The starting design is a nanobody that meets its target, a Roadblock/LAMTOR2 domain-containing protein, through the CDR3 loop.

Target sequence: MEYERTNILDRIFSMSSAVRYAAIYRNGELTSRQRDNVGGASSSESDKYEELFVNPALLTLIRQRGNLDCGGAHSLVVRYGNFYQLVVDLPGGHVSVCFELGSNPLDYADAVRAIFDED

Starting nanobody: QVQLQESGGGLVQAGGSLRLSCAASGGTSRIKLMAWFRQAPGKAREFAAGIDWSSGSTDYEDSVKGRFTISRDNAKNTMYLQMNSLKPEDTAVYYCAADSVPLWAAIRRENFLKYWGKGTQVTVSS

Backbone model:
């Protein structure tokens, strides 16, 4: 599991040099990586809060809304002051990928989801 | 799981031509990107040519542009590399690579591509 997640994180960081952080939260387990020397870096404690509480709560709300008549949930983008966060819904959790502001995270939403499909 | 098998390598004189094939099997409906990489002796593996499996769009490394042509046969799930006007500098092991994630921007990125063949040797003599 940890080995497999390390390989997935390698692929996520290989998508673009603009990737500054990525986290996989699935089946109660959190694995994350941050690029060295990022500007305006958040702390590891606040990153855990984001992945364990904030992102699950946001995804719960959009799943509930999407299941009514919008075809379920796929992903969401949060513009924080220092970066974009792309959060992609997964069976049993989510993956989050933070991008530098010069990048468009929507260009990667389908690709991030596809990395987890059938693997 | 996708499996890739290269063929068509060999020894050829400078100025000659060679056609490489990469046959894909095992879950081929998932293939979205395919590419050729090459590794010359003592050098890093580098991108040579790539193709978007859906659209047919192609990309070429500058040193092969105009000499190499990548193509696909949908019925056979096979990618080809037609190599013309071969130079001694083209001597390398040529690898077929593929991925199921349709991120075109990553086609040149060795560390993004998931599926790899074992390679076929191309030797261009003077």

Residues are numbered sequentially along each chain, not by an antibody scheme. All structures and binding outcomes here are computed predictions, not measurements.

The site spans a helix near the target's N-terminus, a helix near its C-terminus and the acidic tail that follows. The binder's V101 rests on the target's A111, A114 and I115, and its L103 on the target's M15, Y108 and A111. Binder F112 lies against target R11 and M15, with a backbone hydrogen bond to R11. Among the binder's charged residues, D99 forms a salt bridge with target R11, R109 hydrogen-bonds to the backbone of target S14, and K114 pairs with target D119 while lying against the like-charged R11. Every substitution below is in the binder, and each variant is compared with the baseline, the best design up to that point.

For P102->A, the model expects binding to rise. Neither proline nor alanine keeps a steady contact with the target from this CDR3 position, but the binder's F112 gains contact with target S14. Freeing the backbone from proline's ring may let the loop settle more comfortably. The variant becomes the baseline, and in its model the binder's K114 pairs with target E118.

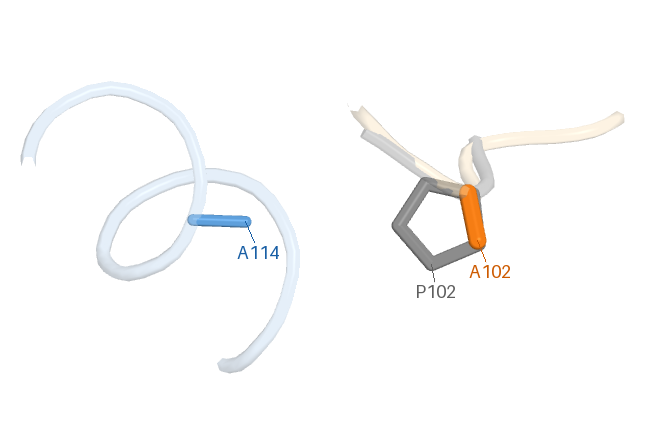
P102->A is shown near target A114, with the old side chain in gray, the new one in orange and the target's residues in blue. The close-ups each come from a single predicted structure, whose polar contacts are dashed; some don't hold up in repeat predictions, and the text doesn't count them.

Should K114->P be adopted, the target is predicted to be held much more weakly. The lysine lies along target R11 and forms a salt bridge with target E118, whereas the proline variant has no reliable placement on the target. Proline has neither the reach nor the charge of lysine, and it also restricts the backbone, so several causes are possible.

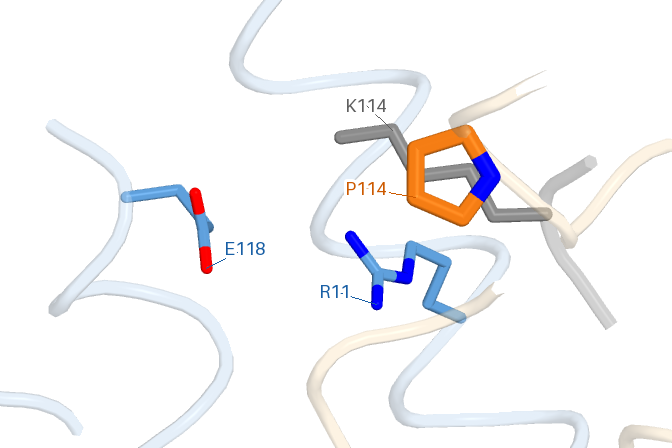
K114->P is shown with target R11 and E118.

With L103->Y, predicted binding goes down sharply. The leucine fits among the target's M15, Y108 and A111, a largely nonpolar patch spanning both helices. With tyrosine the model cannot settle on a binding mode, which suggests that a longer, rigid ring with a polar tip suits this space poorly.

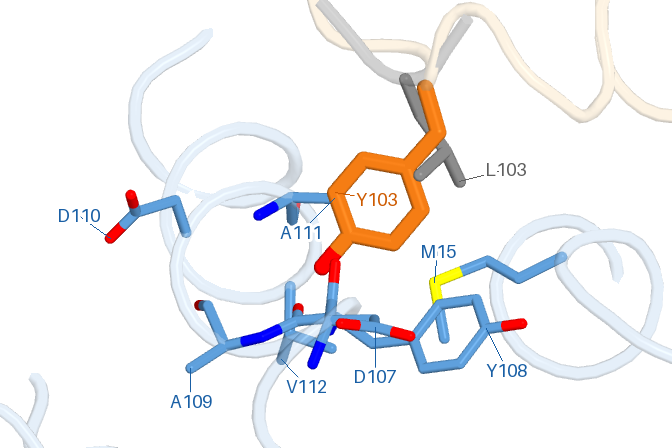
L103->Y, laid onto the baseline's pose, is shown among target residues including M15, Y108 and A111.

If the binder is given K114->Y, it will likely bind the target far worse. Tyrosine removes the like-charge pairing with target R11, but also gives up the salt bridge to target E118, and the complex becomes uncertain. An aromatic ring seems a poor replacement for a flexible, charged chain here.

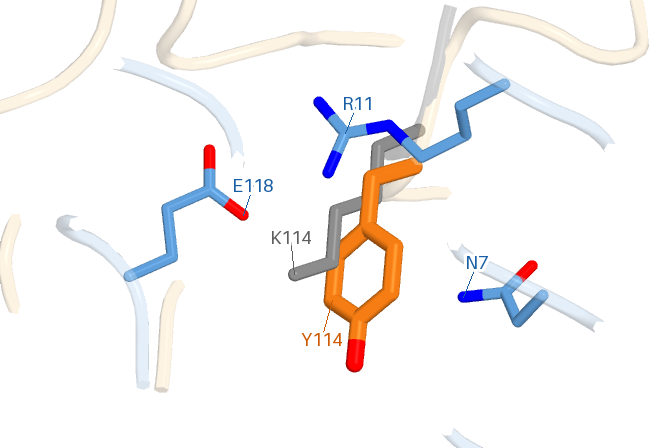
K114->Y is shown with target N7, R11 and E118.

In predicted binding, V101->E makes the binder far inferior to the baseline. The valine covers the target's A111, A114 and I115, and no dependable arrangement emerges with glutamate. The likely cost is pressing a carboxylate against nonpolar side chains, close to a target tail that is already acidic.

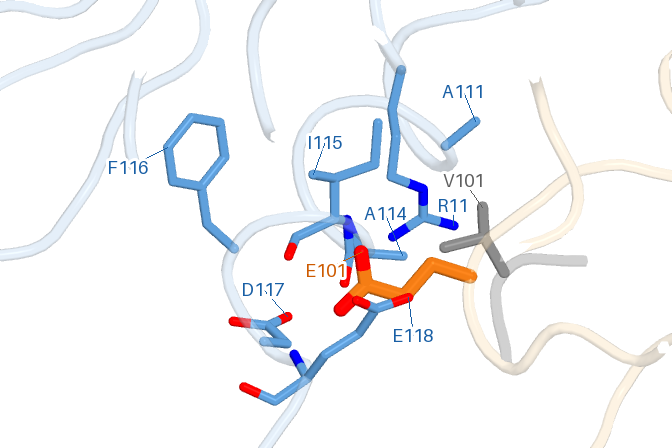
V101->E, superimposed on the baseline's pose, is shown with target A111, A114, I115 and their neighbours.

For D99->I, the model expects binding to fall steeply. The aspartate has mixed surroundings, forming a salt bridge with target R11 while sitting near the like-charged target E118. Isoleucine can hydrogen-bond to neither, and the variant finds no convincing pose. A purely nonpolar side chain is probably out of place between these charges.

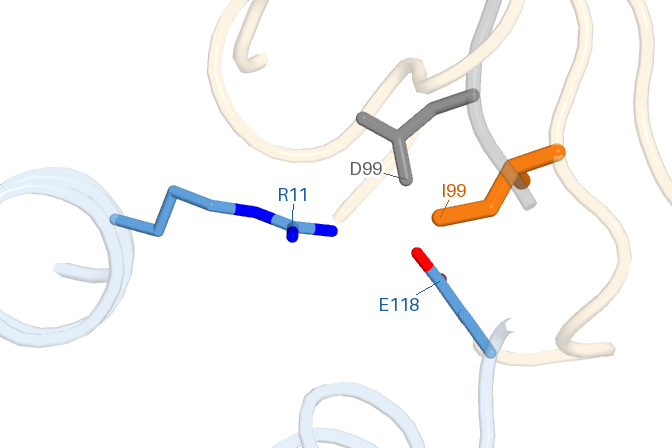
D99->I is shown with target R11 and E118.

Should D99->N be adopted, the predicted hold on the target is much weaker. Asparagine keeps roughly the shape of aspartate and removes the repulsion from target E118, at the price of the salt bridge to target R11. The model cannot place this variant with confidence, so being polar and neutral is apparently not enough at this position.

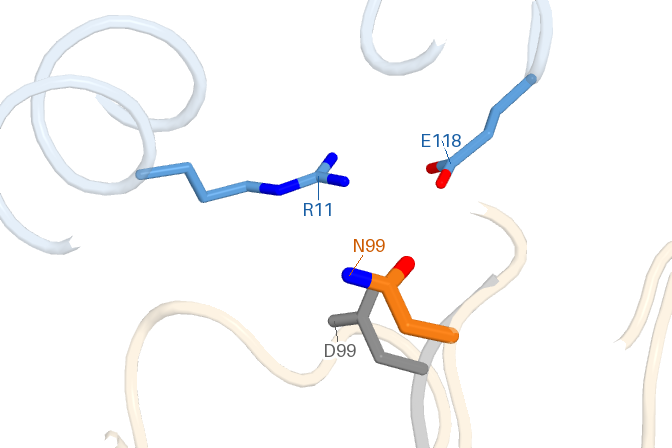
D99->N is shown with target R11 and E118.

What happens to modelled binding with K114->F is that it drops a long way. The lysine's contact with target R11 and salt bridge to target E118 give way to an unresolved complex. Phenylalanine fares like tyrosine, so the hydroxyl was probably not the problem. Proline and both aromatics lack the long, flexible, positive side chain that can reach the acidic tail.

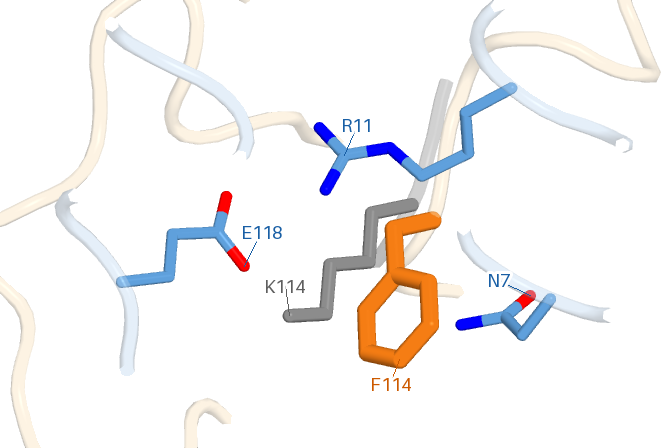
K114->F is shown with target N7, R11 and E118.

If the binder is given R109->K, it will likely bind the target better. In the baseline the arginine leans on target S16, while the lysine only grazes target S14. The more telling change is at the binder's F112, which trades side-on contact with S14 for a backbone hydrogen bond to it and now rests against target R11. The smaller side chain may let this stretch of CDR3 seat better on the helix. K109 is carried forward.

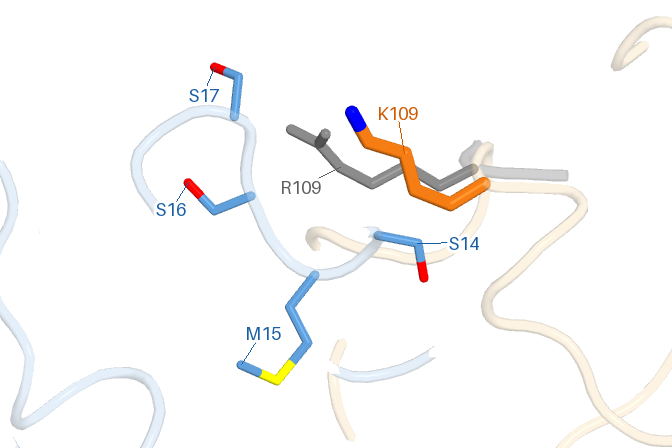
R109->K is shown beside target S14, M15, S16 and S17.

In terms of binding the target, D99->T presumably makes the binder superior to the baseline. The salt bridge to target R11 and the repulsion from target E118 are replaced by hydrogen bonds to both. The binder's S100 gains a backbone hydrogen bond to E118. Its K114 loses the salt bridge to E118 but lies against that residue and hydrogen-bonds to the backbone of target D119, while its F112 no longer packs against R11.

Threonine's short side chain carries a hydroxyl that can both donate and accept, which suits a spot between opposite charges. Since isoleucine and asparagine also remove the charge and both score poorly, the gain probably depends on the exact placement of that hydroxyl. This variant is the new baseline.

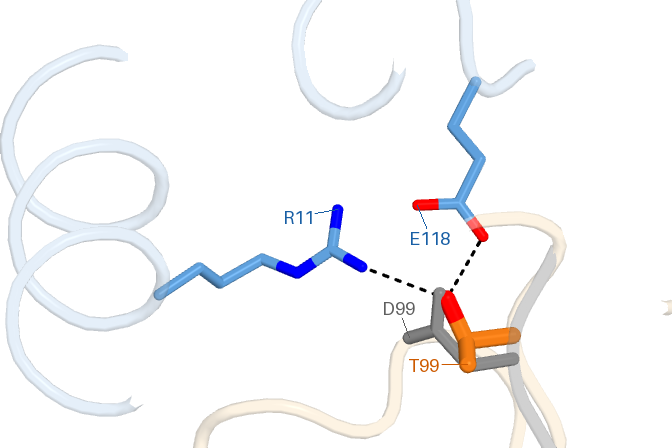
D99->T is shown with target R11 and E118.

For T99->D/A102->L/K109->R/L113->P, the model expects a large fall in binding. The binder's D99 again pairs with target R11 and sits close to target E118, and its R109 adds a hydrogen bond to the backbone of target S14. Binder positions 102 and 113 have no steady target contact before or after. Meanwhile the binder's S100 loses its hold on E118, and its K114 loses the hydrogen bond to target D119. This looks like an undoing of what threonine brought, but the substitutions come together, and the leucine or proline could also disturb the loop.

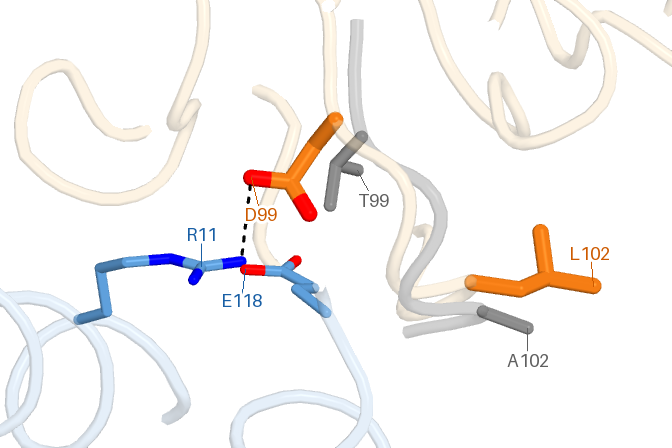
T99->D and A102->L are shown with target R11 and E118.

Should S29->K/S54->D/K109->T/Y115->F be adopted, the target is expected to be held more tightly. In CDR1, where S29 had no lasting contact, K29 lies against target D117 and makes a backbone hydrogen bond to target D119. The binder's neighbouring T28 gains backbone and side-chain hydrogen bonds to D119, although its R30 loses a salt bridge to that residue. D54 in CDR2 has no steady contact, like the serine before it. In CDR3, T109 keeps the contact with target S14, and F115 keeps the contact with target E118.

A closer fit of CDR1 to the acidic tail is a plausible explanation, and lysine suits that negative surface, but no single substitution can be credited. All four pass into the baseline.

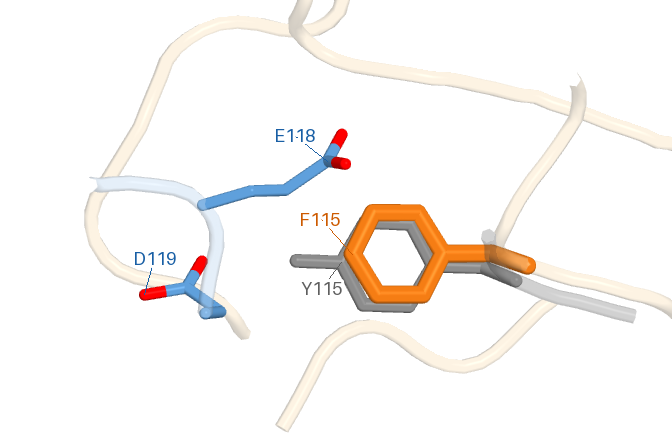
Y115->F is shown with target E118 and D119.

With V101->W, computed binding goes down markedly. Valine's fit against the target's A111, A114 and I115 is replaced by no trustworthy pose. Tryptophan is hydrophobic but much larger, and may prop the loop away from the helix. Together with the glutamate result, this suggests a need for a side chain that is both compact and nonpolar.

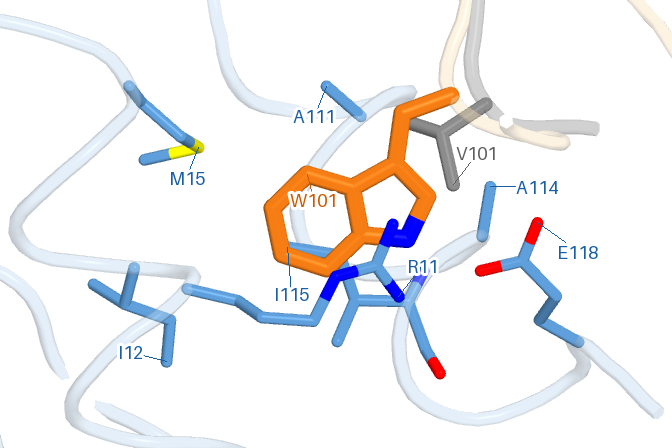
V101->W, laid onto the baseline's pose, is shown among target residues including M15, A111, A114 and I115.

If the binder is given T28->L/K29->Y/S100->I/F112->K, it will likely bind far worse. In the baseline, the binder's T28 and K29 hold the target's tail at D119 and D117, and its S100 hydrogen-bonds to target E118. Its F112 covers target M15 and makes backbone hydrogen bonds to target R11 and S14. The variant removes the hydroxyls of T28 and S100, takes a positive charge away from the tail and puts one near R11. Any of these could explain why the model finds no settled complex.

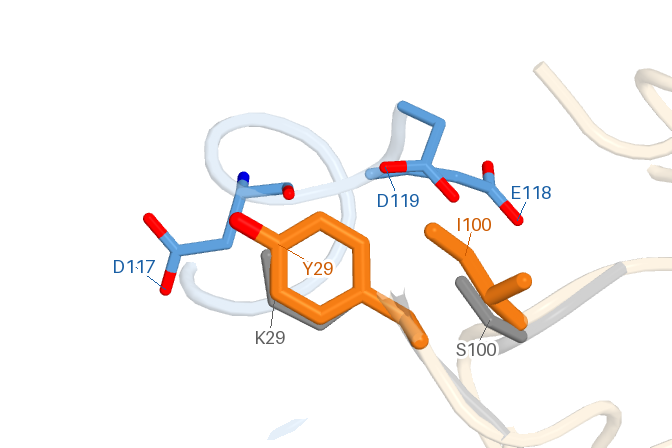
K29->Y and S100->I, superimposed on the baseline's pose, are shown with target D117, E118 and D119.

In predicted binding, G27->F/N111->M/F112->I/K114->R leaves the binder far inferior to the baseline. The binder's F27 loses the glycine's faint contact with target D119. Its M111 lies against target D10, R11 and S14 and makes a backbone hydrogen bond to R11, where asparagine only brushed the surface. Its I112 touches target S14 and M15 and keeps the backbone bond to R11, but loses the one to S14. Its R114 still lies on R11 and target E118, but puts a like charge close to R11 and loses the bond to the backbone of D119. The lost hydrogen bonds and the repulsion may outweigh the added packing, though the individual effects cannot be separated.

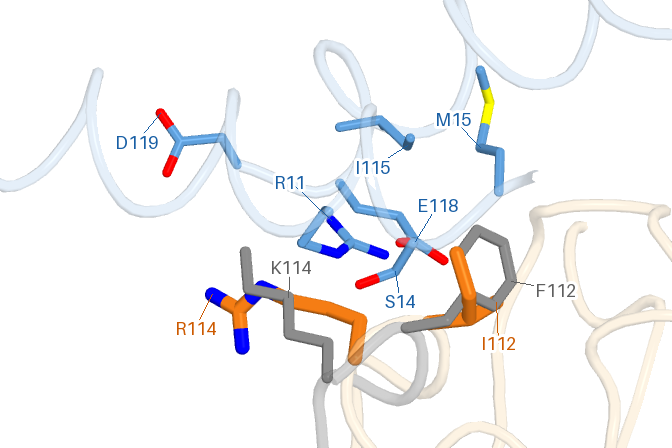
F112->I and K114->R are shown with target residues including R11, S14, M15, E118 and D119.

For F115->E, the model expects binding to fall greatly. The binder's phenylalanine rests against target E118, as tyrosine did before it, and the glutamate variant cannot be placed reliably. The substitution removes a broad packing surface and would bring a negative charge up to the acidic tail, and both probably hurt.

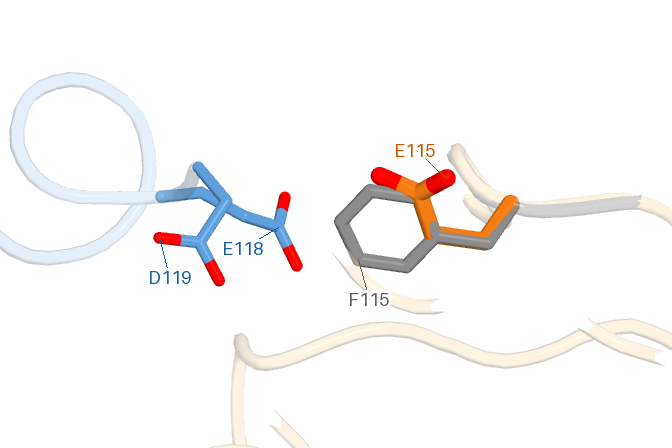
F115->E, laid onto the baseline's pose, is shown with target E118 and D119.

The best design overall carries S29->K/S54->D/D99->T/P102->A/R109->T/Y115->F relative to the start. It is predicted to bind far better than the starting nanobody, and its interface is modelled with confidence.

Final nanobody: QVQLQESGGGLVQAGGSLRLSCAASGGTKRIKLMAWFRQAPGKAREFAAGIDWDSGSTDYEDSVKGRFTISRDNAKNTMYLQMNSLKPEDTAVYYCAATSVALWAAIRTENFLKFWGKGTQVTVSS

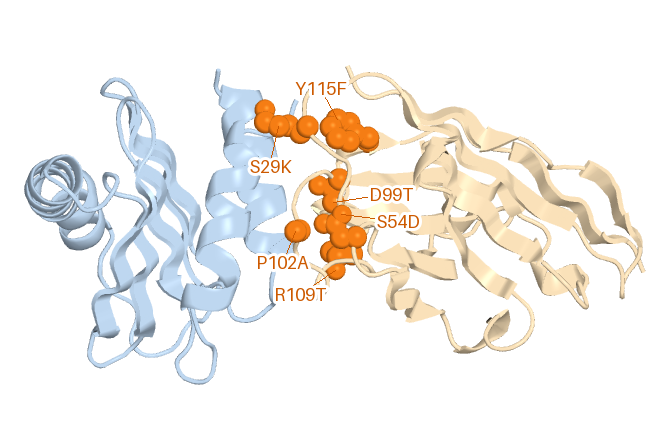
The whole final complex is shown with the target in pale blue, the binder in pale orange and the side chains that differ from the start as orange spheres.

The predictions favor a nonpolar core of modest-sized side chains, with the binder's V101 on target A111, A114 and I115 and its L103 on target M15, Y108 and A111. Beside them, binder F112 covers M15 and presents its backbone to target R11 and S14, though it was never changed alone. Between target R11 and E118, threonine is the preferred residue at binder position 99. Along the target's acidic tail, the favored design has hydroxyls at binder positions 28 and 100, lysines at 29 and 114, and an aromatic ring at 115. The evidence for 28, 29 and 100 comes only from combined substitutions. Binder position 102 does better with alanine than proline, and 109 does not need arginine.

The predictions argue against large aromatics at binder positions 101 and 103, glutamate at 101 or 115, isoleucine or asparagine at 99, and proline or an aromatic in place of K114. They favor preserving the hydrogen bonds to target S14, E118 and D119 over simply adding bulk at the interface.